The starting design is a 68-residue minibinder that lays its first helix across a largely helical face of its target, an HTH hxlR-type domain-containing protein from Bacillales.

Target sequence: MEFMPRCPQFEKGVELLSKRWSALIIHQLLQGPQRFINIDQALPNLSHKVLSERLRELEHEGLVRRDVYPESPVRIEYSLTDKGIAMTPVLEELFKWSVHWLPESDGDCPEHHTKHEEDHGDCPQ

Starting binder: SESKAEKRERKKEVKLKFADYYYKAQYDIQLLRRRKRRGVSTEAEDKKLEELMAELKKRTKEYKAALN

Backbone model:
């Protein structure tokens, strides 16, 4: 029986994707350069402190870069490096696999189909 | 008249079709943005970048509408 030997590089890739929020931040930045507030607004439930820490880690790992433009007030943007952009096909396949096999987080809306209060338009449907 | 199960299946199809377009479009856009930022893009590449971004904006709007 033949099997693939352990690959430290693959294990590091799995670790990267296992860190909370890292894949989602990279995914958000596929859209191009964004300011901190734009990323924060796109990823609800992510605290400013955690977002700042993850961006620093992603910058250290060479996936994200921070650009500072000397404007008034100063403009700071985060974007993907070439290494970060190269994650695009990985994120595409993860997205497709997830849509195919995994339920929406609330397959049934918690309101149990009621319409007498308000329709929860944010419930994934 | 659309059942809950039918709505979920329709949304899956919408998401998967858009994904086939979206990730390729974003990859191409980011590559062209990088070439323009570095000052090595051609006029044809700059025009293609504008076209890709406009098409992406249009199709993203249509995609969001189809999910709701």
């Amino acid at each position: 029986m033949e099997f693939m030997p352990r690959c430290p590089q693959f294990e590091k890739g799995v670790e990267l994707l296992s860190k909370r929020w890292s894949a989602l931040i990279i995914h958000q930045l596929l859209q191009g350069p964004q300011r901190f507030i734009n990323i924060d607004q796109a990823l609800p439930n992510l605290s400013h402190k955690v977002l700042s820490e993850r961006l620093r880690e992603l910058e250290h790992e060479g996936l994200v870069r921070r650009d500072v433009y000397p404007e008034s007030p100063v403009r700071i943007e985060y974007s993907l490096t070439d290494k970060g952009i190269a994650m695009t096909p990985v994120l595409e396949e993860l997205f497709k696999w997830s849509v195919h096999w995994l339920p929406e987080s609330d397959g049934d809306c918690p309101e149990h189909h009621t319409k007498h209060e308000e329709d929860h338009g944010d419930c994934p449907q | 008249s659309e059942s809950k199960a039918e709505k979920r299946e329709r949304k899956k199809e919408v998401k998967l079709k858009f994904a086939d377009y979206y990730y390729k479009a974003q990859y191409d856009i980011q590559l062209l943005r990088r070439r323009k930022r570095r000052g090595v893009s051609t006029e044809a590449e700059d025009k293609k970048l504008e076209e890709l971004m406009a098409e992406l904006k249009k199709r993203t709007k249509e995609y969001k509408a189809a999910l709701n």

In the middle of the interface, binder Tyr23 nestles among target His27, Leu30, Thr88, Glu92 and Phe95. To one side, binder Lys12, Lys15, Leu16 and Ala19 cover a target patch made of Phe95, Lys96 and Val99. To the other, binder Tyr27 and Gln30 meet target Ile85, and binder Arg34 pairs with target Asp82.

All structures and binding effects here are computed, not measured. Each variant makes a swap in the parent sequence, meaning the best design so far, and is compared with it.

K12R is predicted to be affinity-neutral. Binder Lys12 rests against target Val99, and arginine does the same. Both have a hydrocarbon stem leading to a positive tip, and either stem probably serves a valine equally well. The parent sequence keeps its lysine.

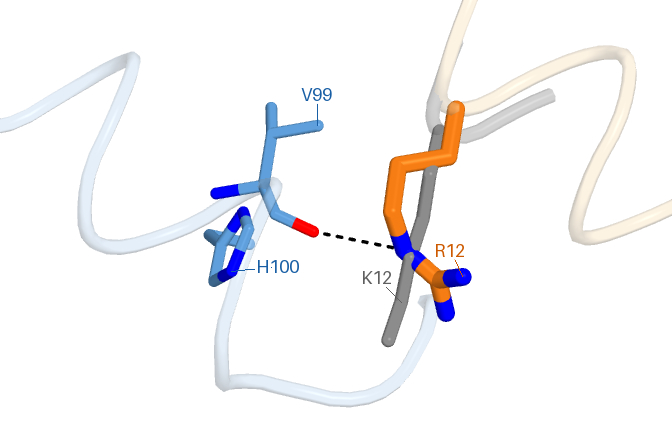
K12R beside target Val99 and His100, with the old side chain in gray, the new one in orange and target residues in blue. These views use one predicted model apiece and draw its polar contacts as dashes; the text follows the consensus of the predictions, so the two can differ.

After R33E, the modeled interface is about as stable as before. Binder Arg33 donates a hydrogen bond to the backbone of target Gln31, whereas glutamate finds no lasting partner. Since the bond can go and the charge can flip without a clear cost, neither seems to matter much here. Arg33 stays.

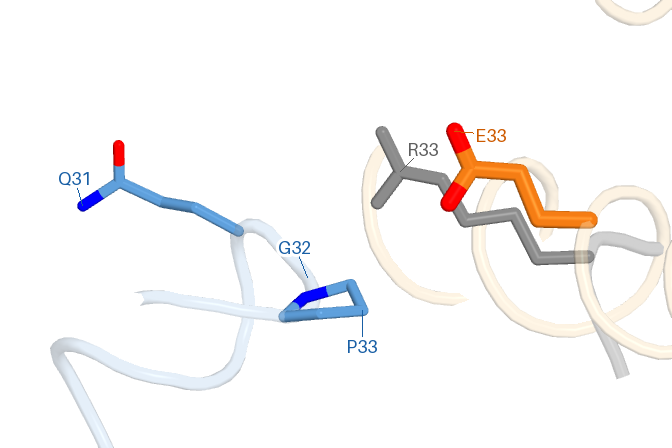
R33E near target Gln31, Gly32 and Pro33.

With K11R, the complex is expected to form more readily. Binder Lys11 only grazes target Glu104, but arginine makes a salt bridge with it. Its slightly longer reach and broad guanidinium group probably make the carboxylate easier to engage, even though the charge is unchanged. This variant becomes the parent sequence.

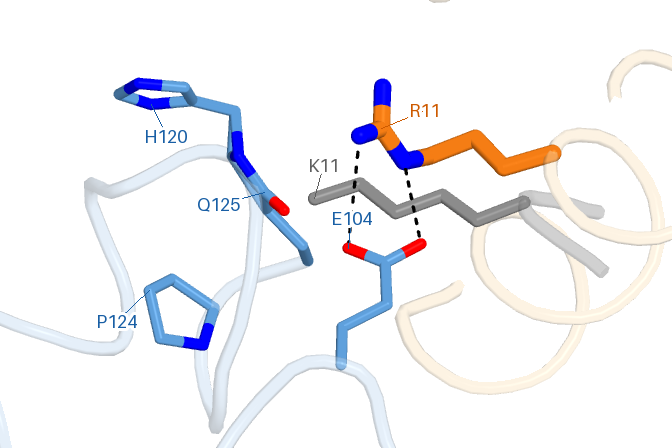
K11R with target Glu104, His120, Pro124 and Gln125.

Modeling suggests that the binder retains its affinity with K4L. Binder Lys4 just brushes Asp122 near the target's C-terminus, and leucine has no consistent contact. There is apparently little to lose in that fleeting encounter, and the swap is not carried forward.

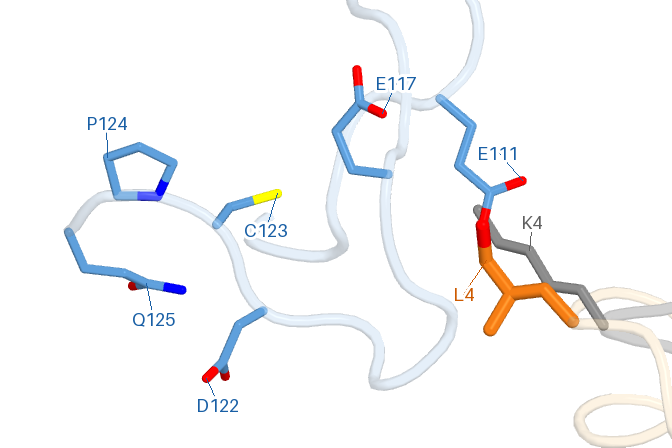
K4L with target residues including Glu111, Glu117 and Asp122.

The prediction for D20N is affinity-neutral. Binder Asp20 forms a salt bridge with target Lys96 but also sits near the negative charge of target Glu92. Uncharged asparagine removes the repulsion and holds that lysine through a hydrogen bond instead. The relief and the weaker attraction may roughly cancel, and Asp20 remains.

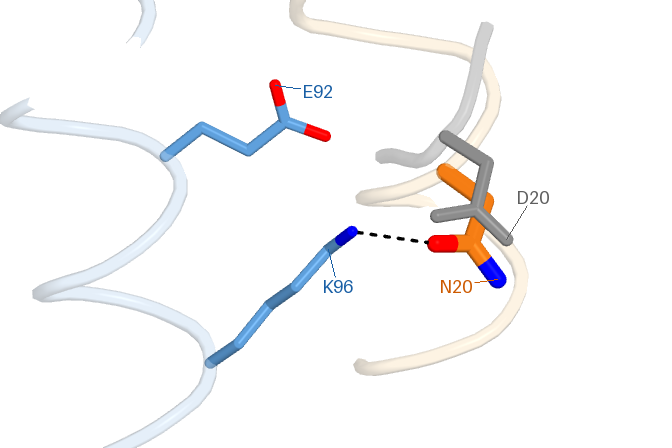
D20N next to target Glu92 and Lys96.

The interface after K15W is predicted to be less stable. Binder Lys15 does double duty: its stem lies against target Phe95 and Val99 while its tip pairs with target Glu104. With tryptophan, the binder cannot be placed reliably, so the new contacts are unknown. A bulky, neutral ring cannot supply the salt bridge and may not fit where a flexible chain does. The swap is dropped.

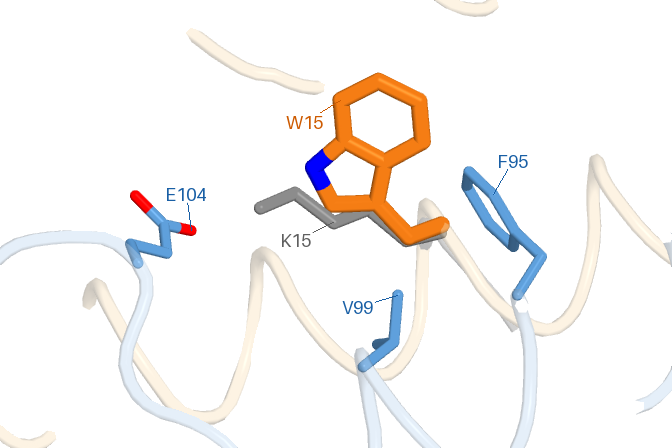
K15W with target Phe95, Val99 and Glu104.

If the binder carries K4G, its complex is expected to form as readily as before. Glycine gives up the faint touch between binder Lys4 and target Asp122 and adds nothing. As with leucine, this points to a dispensable side chain, and the parent sequence is unchanged.

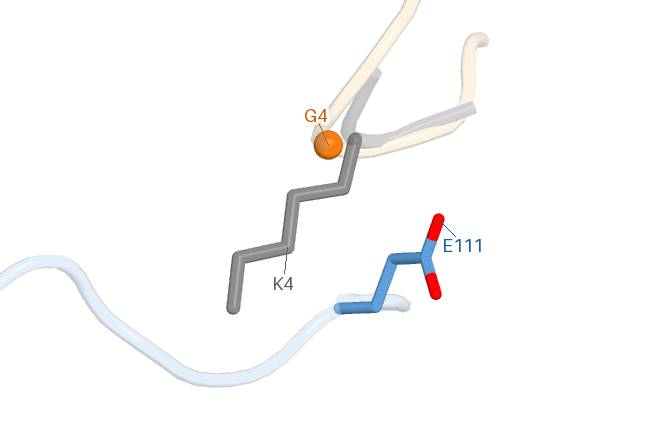
K4G with target Glu111, the old binder laid onto the new pose.

With Q30N, modeling suggests a large gain in affinity. In the parent sequence, binder Gln30 hydrogen-bonds to the backbone of target Leu29 and Leu30 and leans on target Ile85. Asparagine, one methylene shorter, keeps the Leu30 bond and the Ile85 contact but lets go of Leu29.

That alone would not explain the gain, but the surroundings change too. Binder Lys24 gains a salt bridge with target Glu92, binder Leu31 reaches target Ile85, and binder Arg33 settles against target Pro33. Binder Arg37 escapes the like charge of target Arg65, while binder Arg34 loses its close packing with target Asp82. The shorter amide may let the whole helix seat better. Q30N joins K11R in the parent sequence.

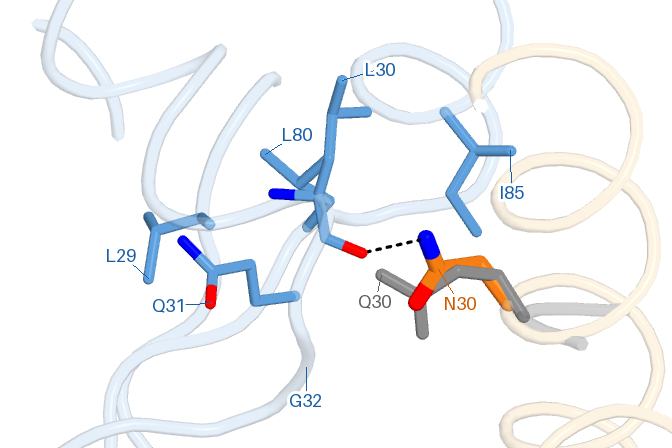
Q30N among target Leu29, Leu30, Gln31, Gly32, Leu80 and Ile85.

K12Y is predicted to be affinity-reducing. Tyrosine keeps the contact with target Val99 and adds both packing and a hydrogen bond with target His100, but binder Leu16 loses its hold on that valine. Since flexible arginine is tolerated at position 12, the rigid ring may be buying its own contacts at a neighbor's expense. Lys12 stays.

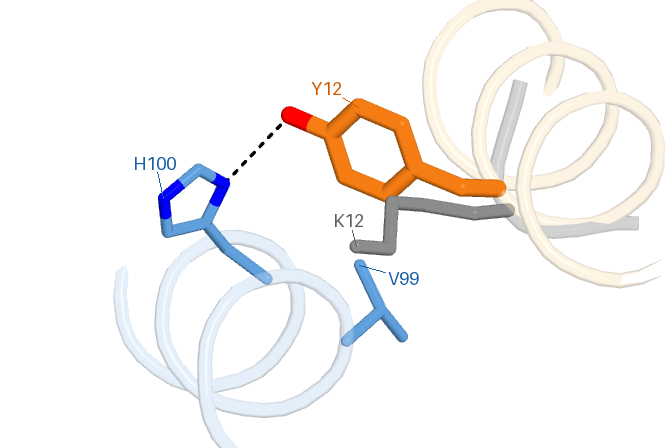
K12Y beside target Val99 and His100.

After R8Q, the computed interface is about as stable as before. Binder Arg8 skims target Asp108, and glutamine skims target Glu104 instead. Binder Arg11 gains packing against that glutamate, while binder Lys24 loses its salt bridge with target Glu92. These shifts may offset each other, and the swap is not kept.

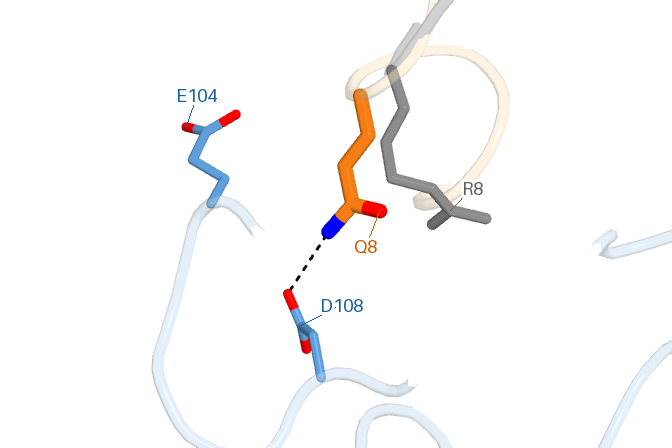
R8Q with target Glu104 and Asp108.

With K4P, the complex is predicted to form about as readily. In the current parent sequence, binder Lys4 lies against target Glu118. Proline drops that contact, and binder Arg37 also comes away from target Pro33. Proline usually disrupts helices but is often tolerated in their first turn, which may be why it passes here. The parent sequence retains Lys4.

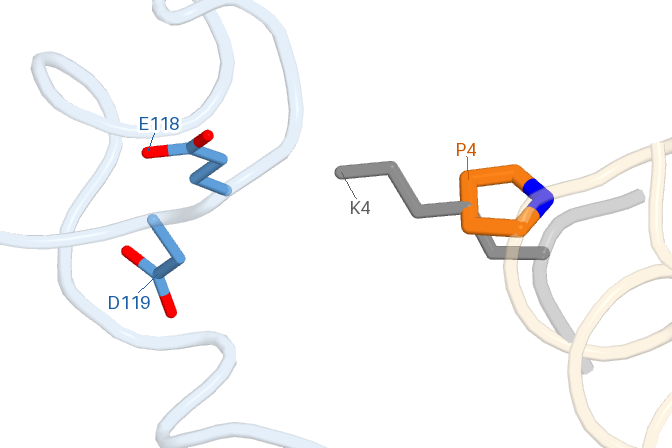
K4P with target Glu118 and Asp119.

Modeling suggests that the binder loses affinity with L16N. Binder Leu16 fits against target Lys96, Val99 and His100, whereas asparagine hardly reaches the lysine and valine. Those offer a greasy surface of methyl and methylene groups, which a small polar amide probably covers poorly. Leu16 is kept.

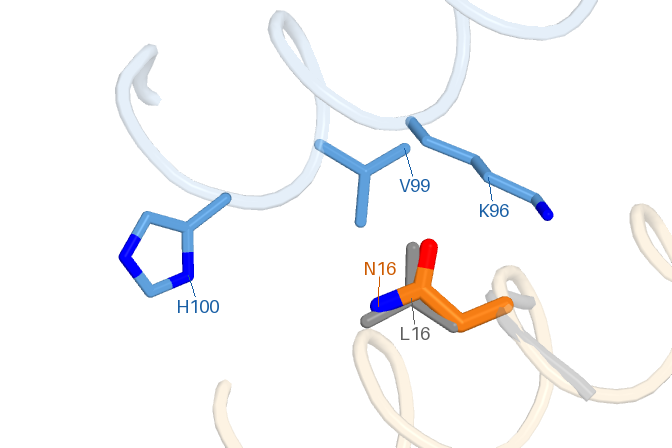
L16N facing target Lys96, Val99 and His100.

The prediction for Y23K is strongly affinity-reducing. Binder Tyr23 hydrogen-bonds to target His27 and sits in a cradle formed by that histidine and target Leu30, Thr88, Leu91, Glu92 and Phe95. The lysine variant yields no trustworthy bound arrangement. A thin, charged chain is likely a poor substitute for a broad ring in this partly hydrophobic site, and the tyrosine stays.

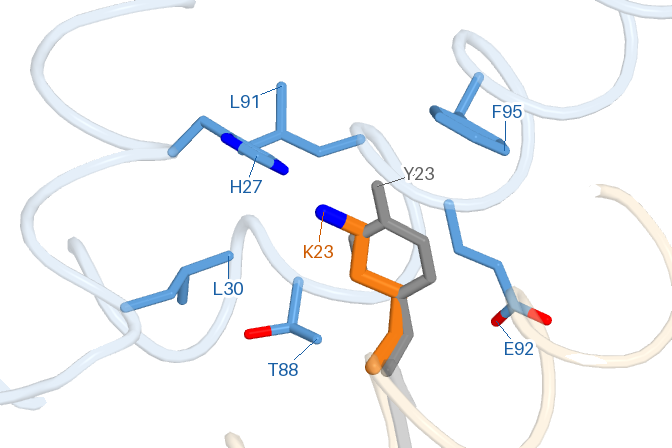
Y23K among target His27, Leu30, Thr88, Leu91, Glu92 and Phe95.

The modeled interface after N68Q is about as stable as before. This is the binder's last residue, in a loop, and neither amide has a lasting contact with the target. Far along the chain, binder Gln26 picks up a hydrogen bond to the backbone of target Leu30, with no evident benefit. The swap is left behind.

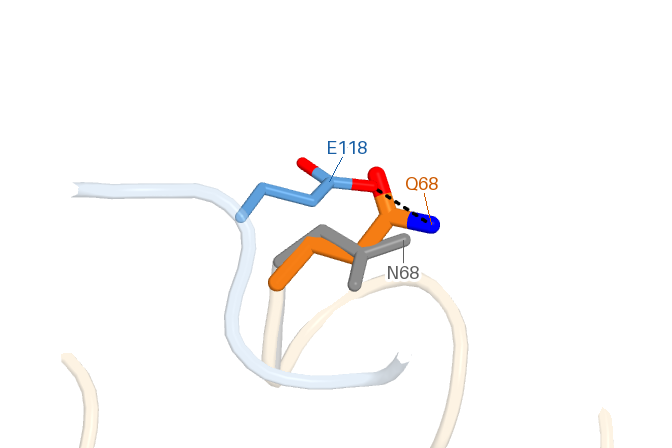
N68Q with target Glu118, the old binder superimposed on the new pose.

If the binder takes K4R, the complex is expected to form as readily as before. Arginine preserves the charge but not the contact with target Glu118, and the bond from binder Gln26 to the target Leu30 backbone appears here too. With leucine, glycine, proline and arginine all comparable to lysine, binder position 4 seems to contribute little. The parent sequence stands.

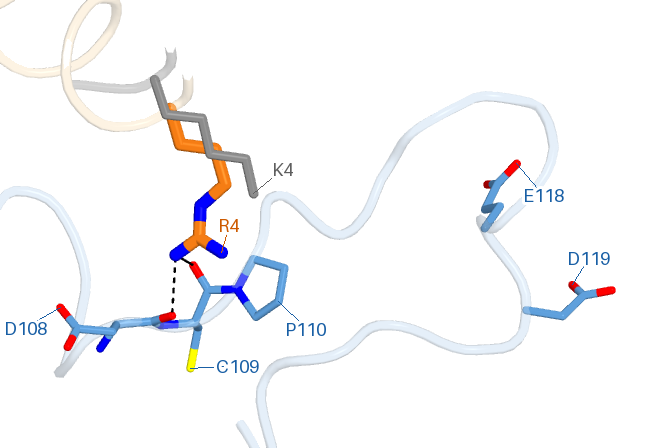
K4R with target Asp108, Cys109, Pro110, Glu118 and Asp119.

Modeling suggests that affinity holds steady with Q26V. Binder Gln26 lightly touches target Leu30 and Gln31, while valine sits firmly against the leucine. Binder Arg11 and Arg34 also gain packing against target Glu104 and Asp82, respectively. In exchange, binder Lys24 loses its salt bridge with target Glu92, and binder Leu31 leaves target Ile85. Binder Arg37 replaces Arg34 as the like charge near target Arg65. The gains and losses seem to balance, and Gln26 remains.

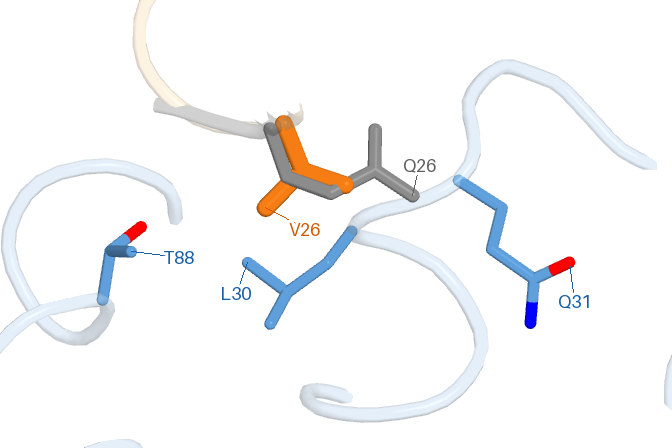
Q26V near target Leu30, Gln31 and Thr88.

R34N is predicted to be strongly affinity-enhancing. Binder Arg34 forms a salt bridge with target Asp82 and touches target Ile85, but it also brings a positive charge close to target Arg65. Asparagine trades all this for hydrogen bonds to target Asp82 and the backbone of target Leu80. A compact, neutral amide plausibly suits a site flanked by both kinds of charge.

Elsewhere, binder Gln26 gains a hydrogen bond to the target Leu30 backbone. Binder Arg37 gives up its contacts with target Pro33, Tyr69 and Glu77 and lies against target Arg65 despite their matching charges, so relief of repulsion is unlikely to be the whole explanation. The swap is kept.

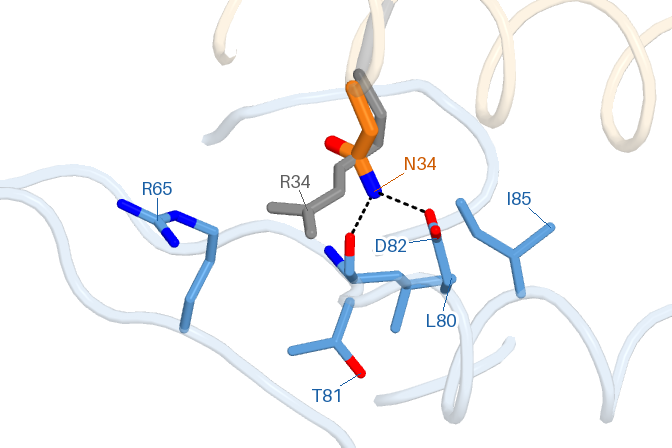
R34N among target Arg65, Leu80, Thr81, Asp82 and Ile85.

The best design of the series is K11R/Q30N/R34N, which is predicted to bind far better than the start and has a confidently modeled interface.

Final binder: SESKAEKRERRKEVKLKFADYYYKAQYDINLLRNRKRRGVSTEAEDKKLEELMAELKKRTKEYKAALN

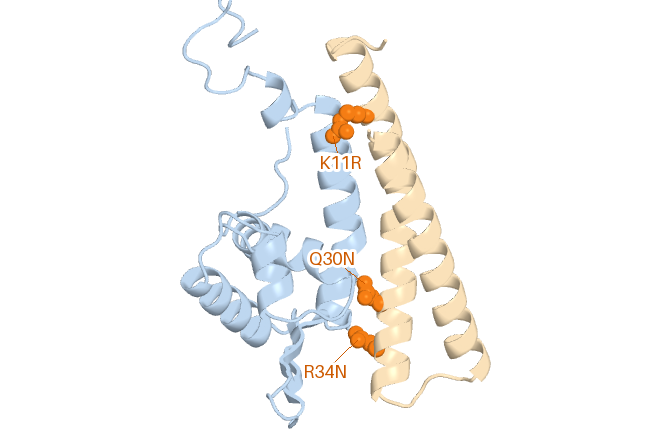
The whole final complex, with the target in pale blue, the binder in pale orange and the K11R/Q30N/R34N side chains as orange spheres.

For this target, the predictions favor a long binder helix anchored by tyrosine at position 23, next to target His27 and Phe95. Over the target's Phe95 to His100 patch, they favor hydrophobic leucine at binder position 16 and long, flexible side chains nearby: lysine at 15, and lysine or arginine at 12. Arginine at binder position 11 adds a salt bridge to target Glu104.

Toward the other end, the largest predicted gains come from short amides. Asparagines at binder positions 30 and 34 hydrogen-bond to the target backbone at Leu30 and Leu80, while binder Tyr27 and Leu31 cover target Ile85. Binder positions 4, 8, 20, 26, 33 and 68 tolerate the swaps tried. The predictions argue against bulky aromatics at binder positions 12 and 15, a small polar residue at 16, the longer glutamine and arginine at 30 and 34, and especially lysine in place of the ring at 23.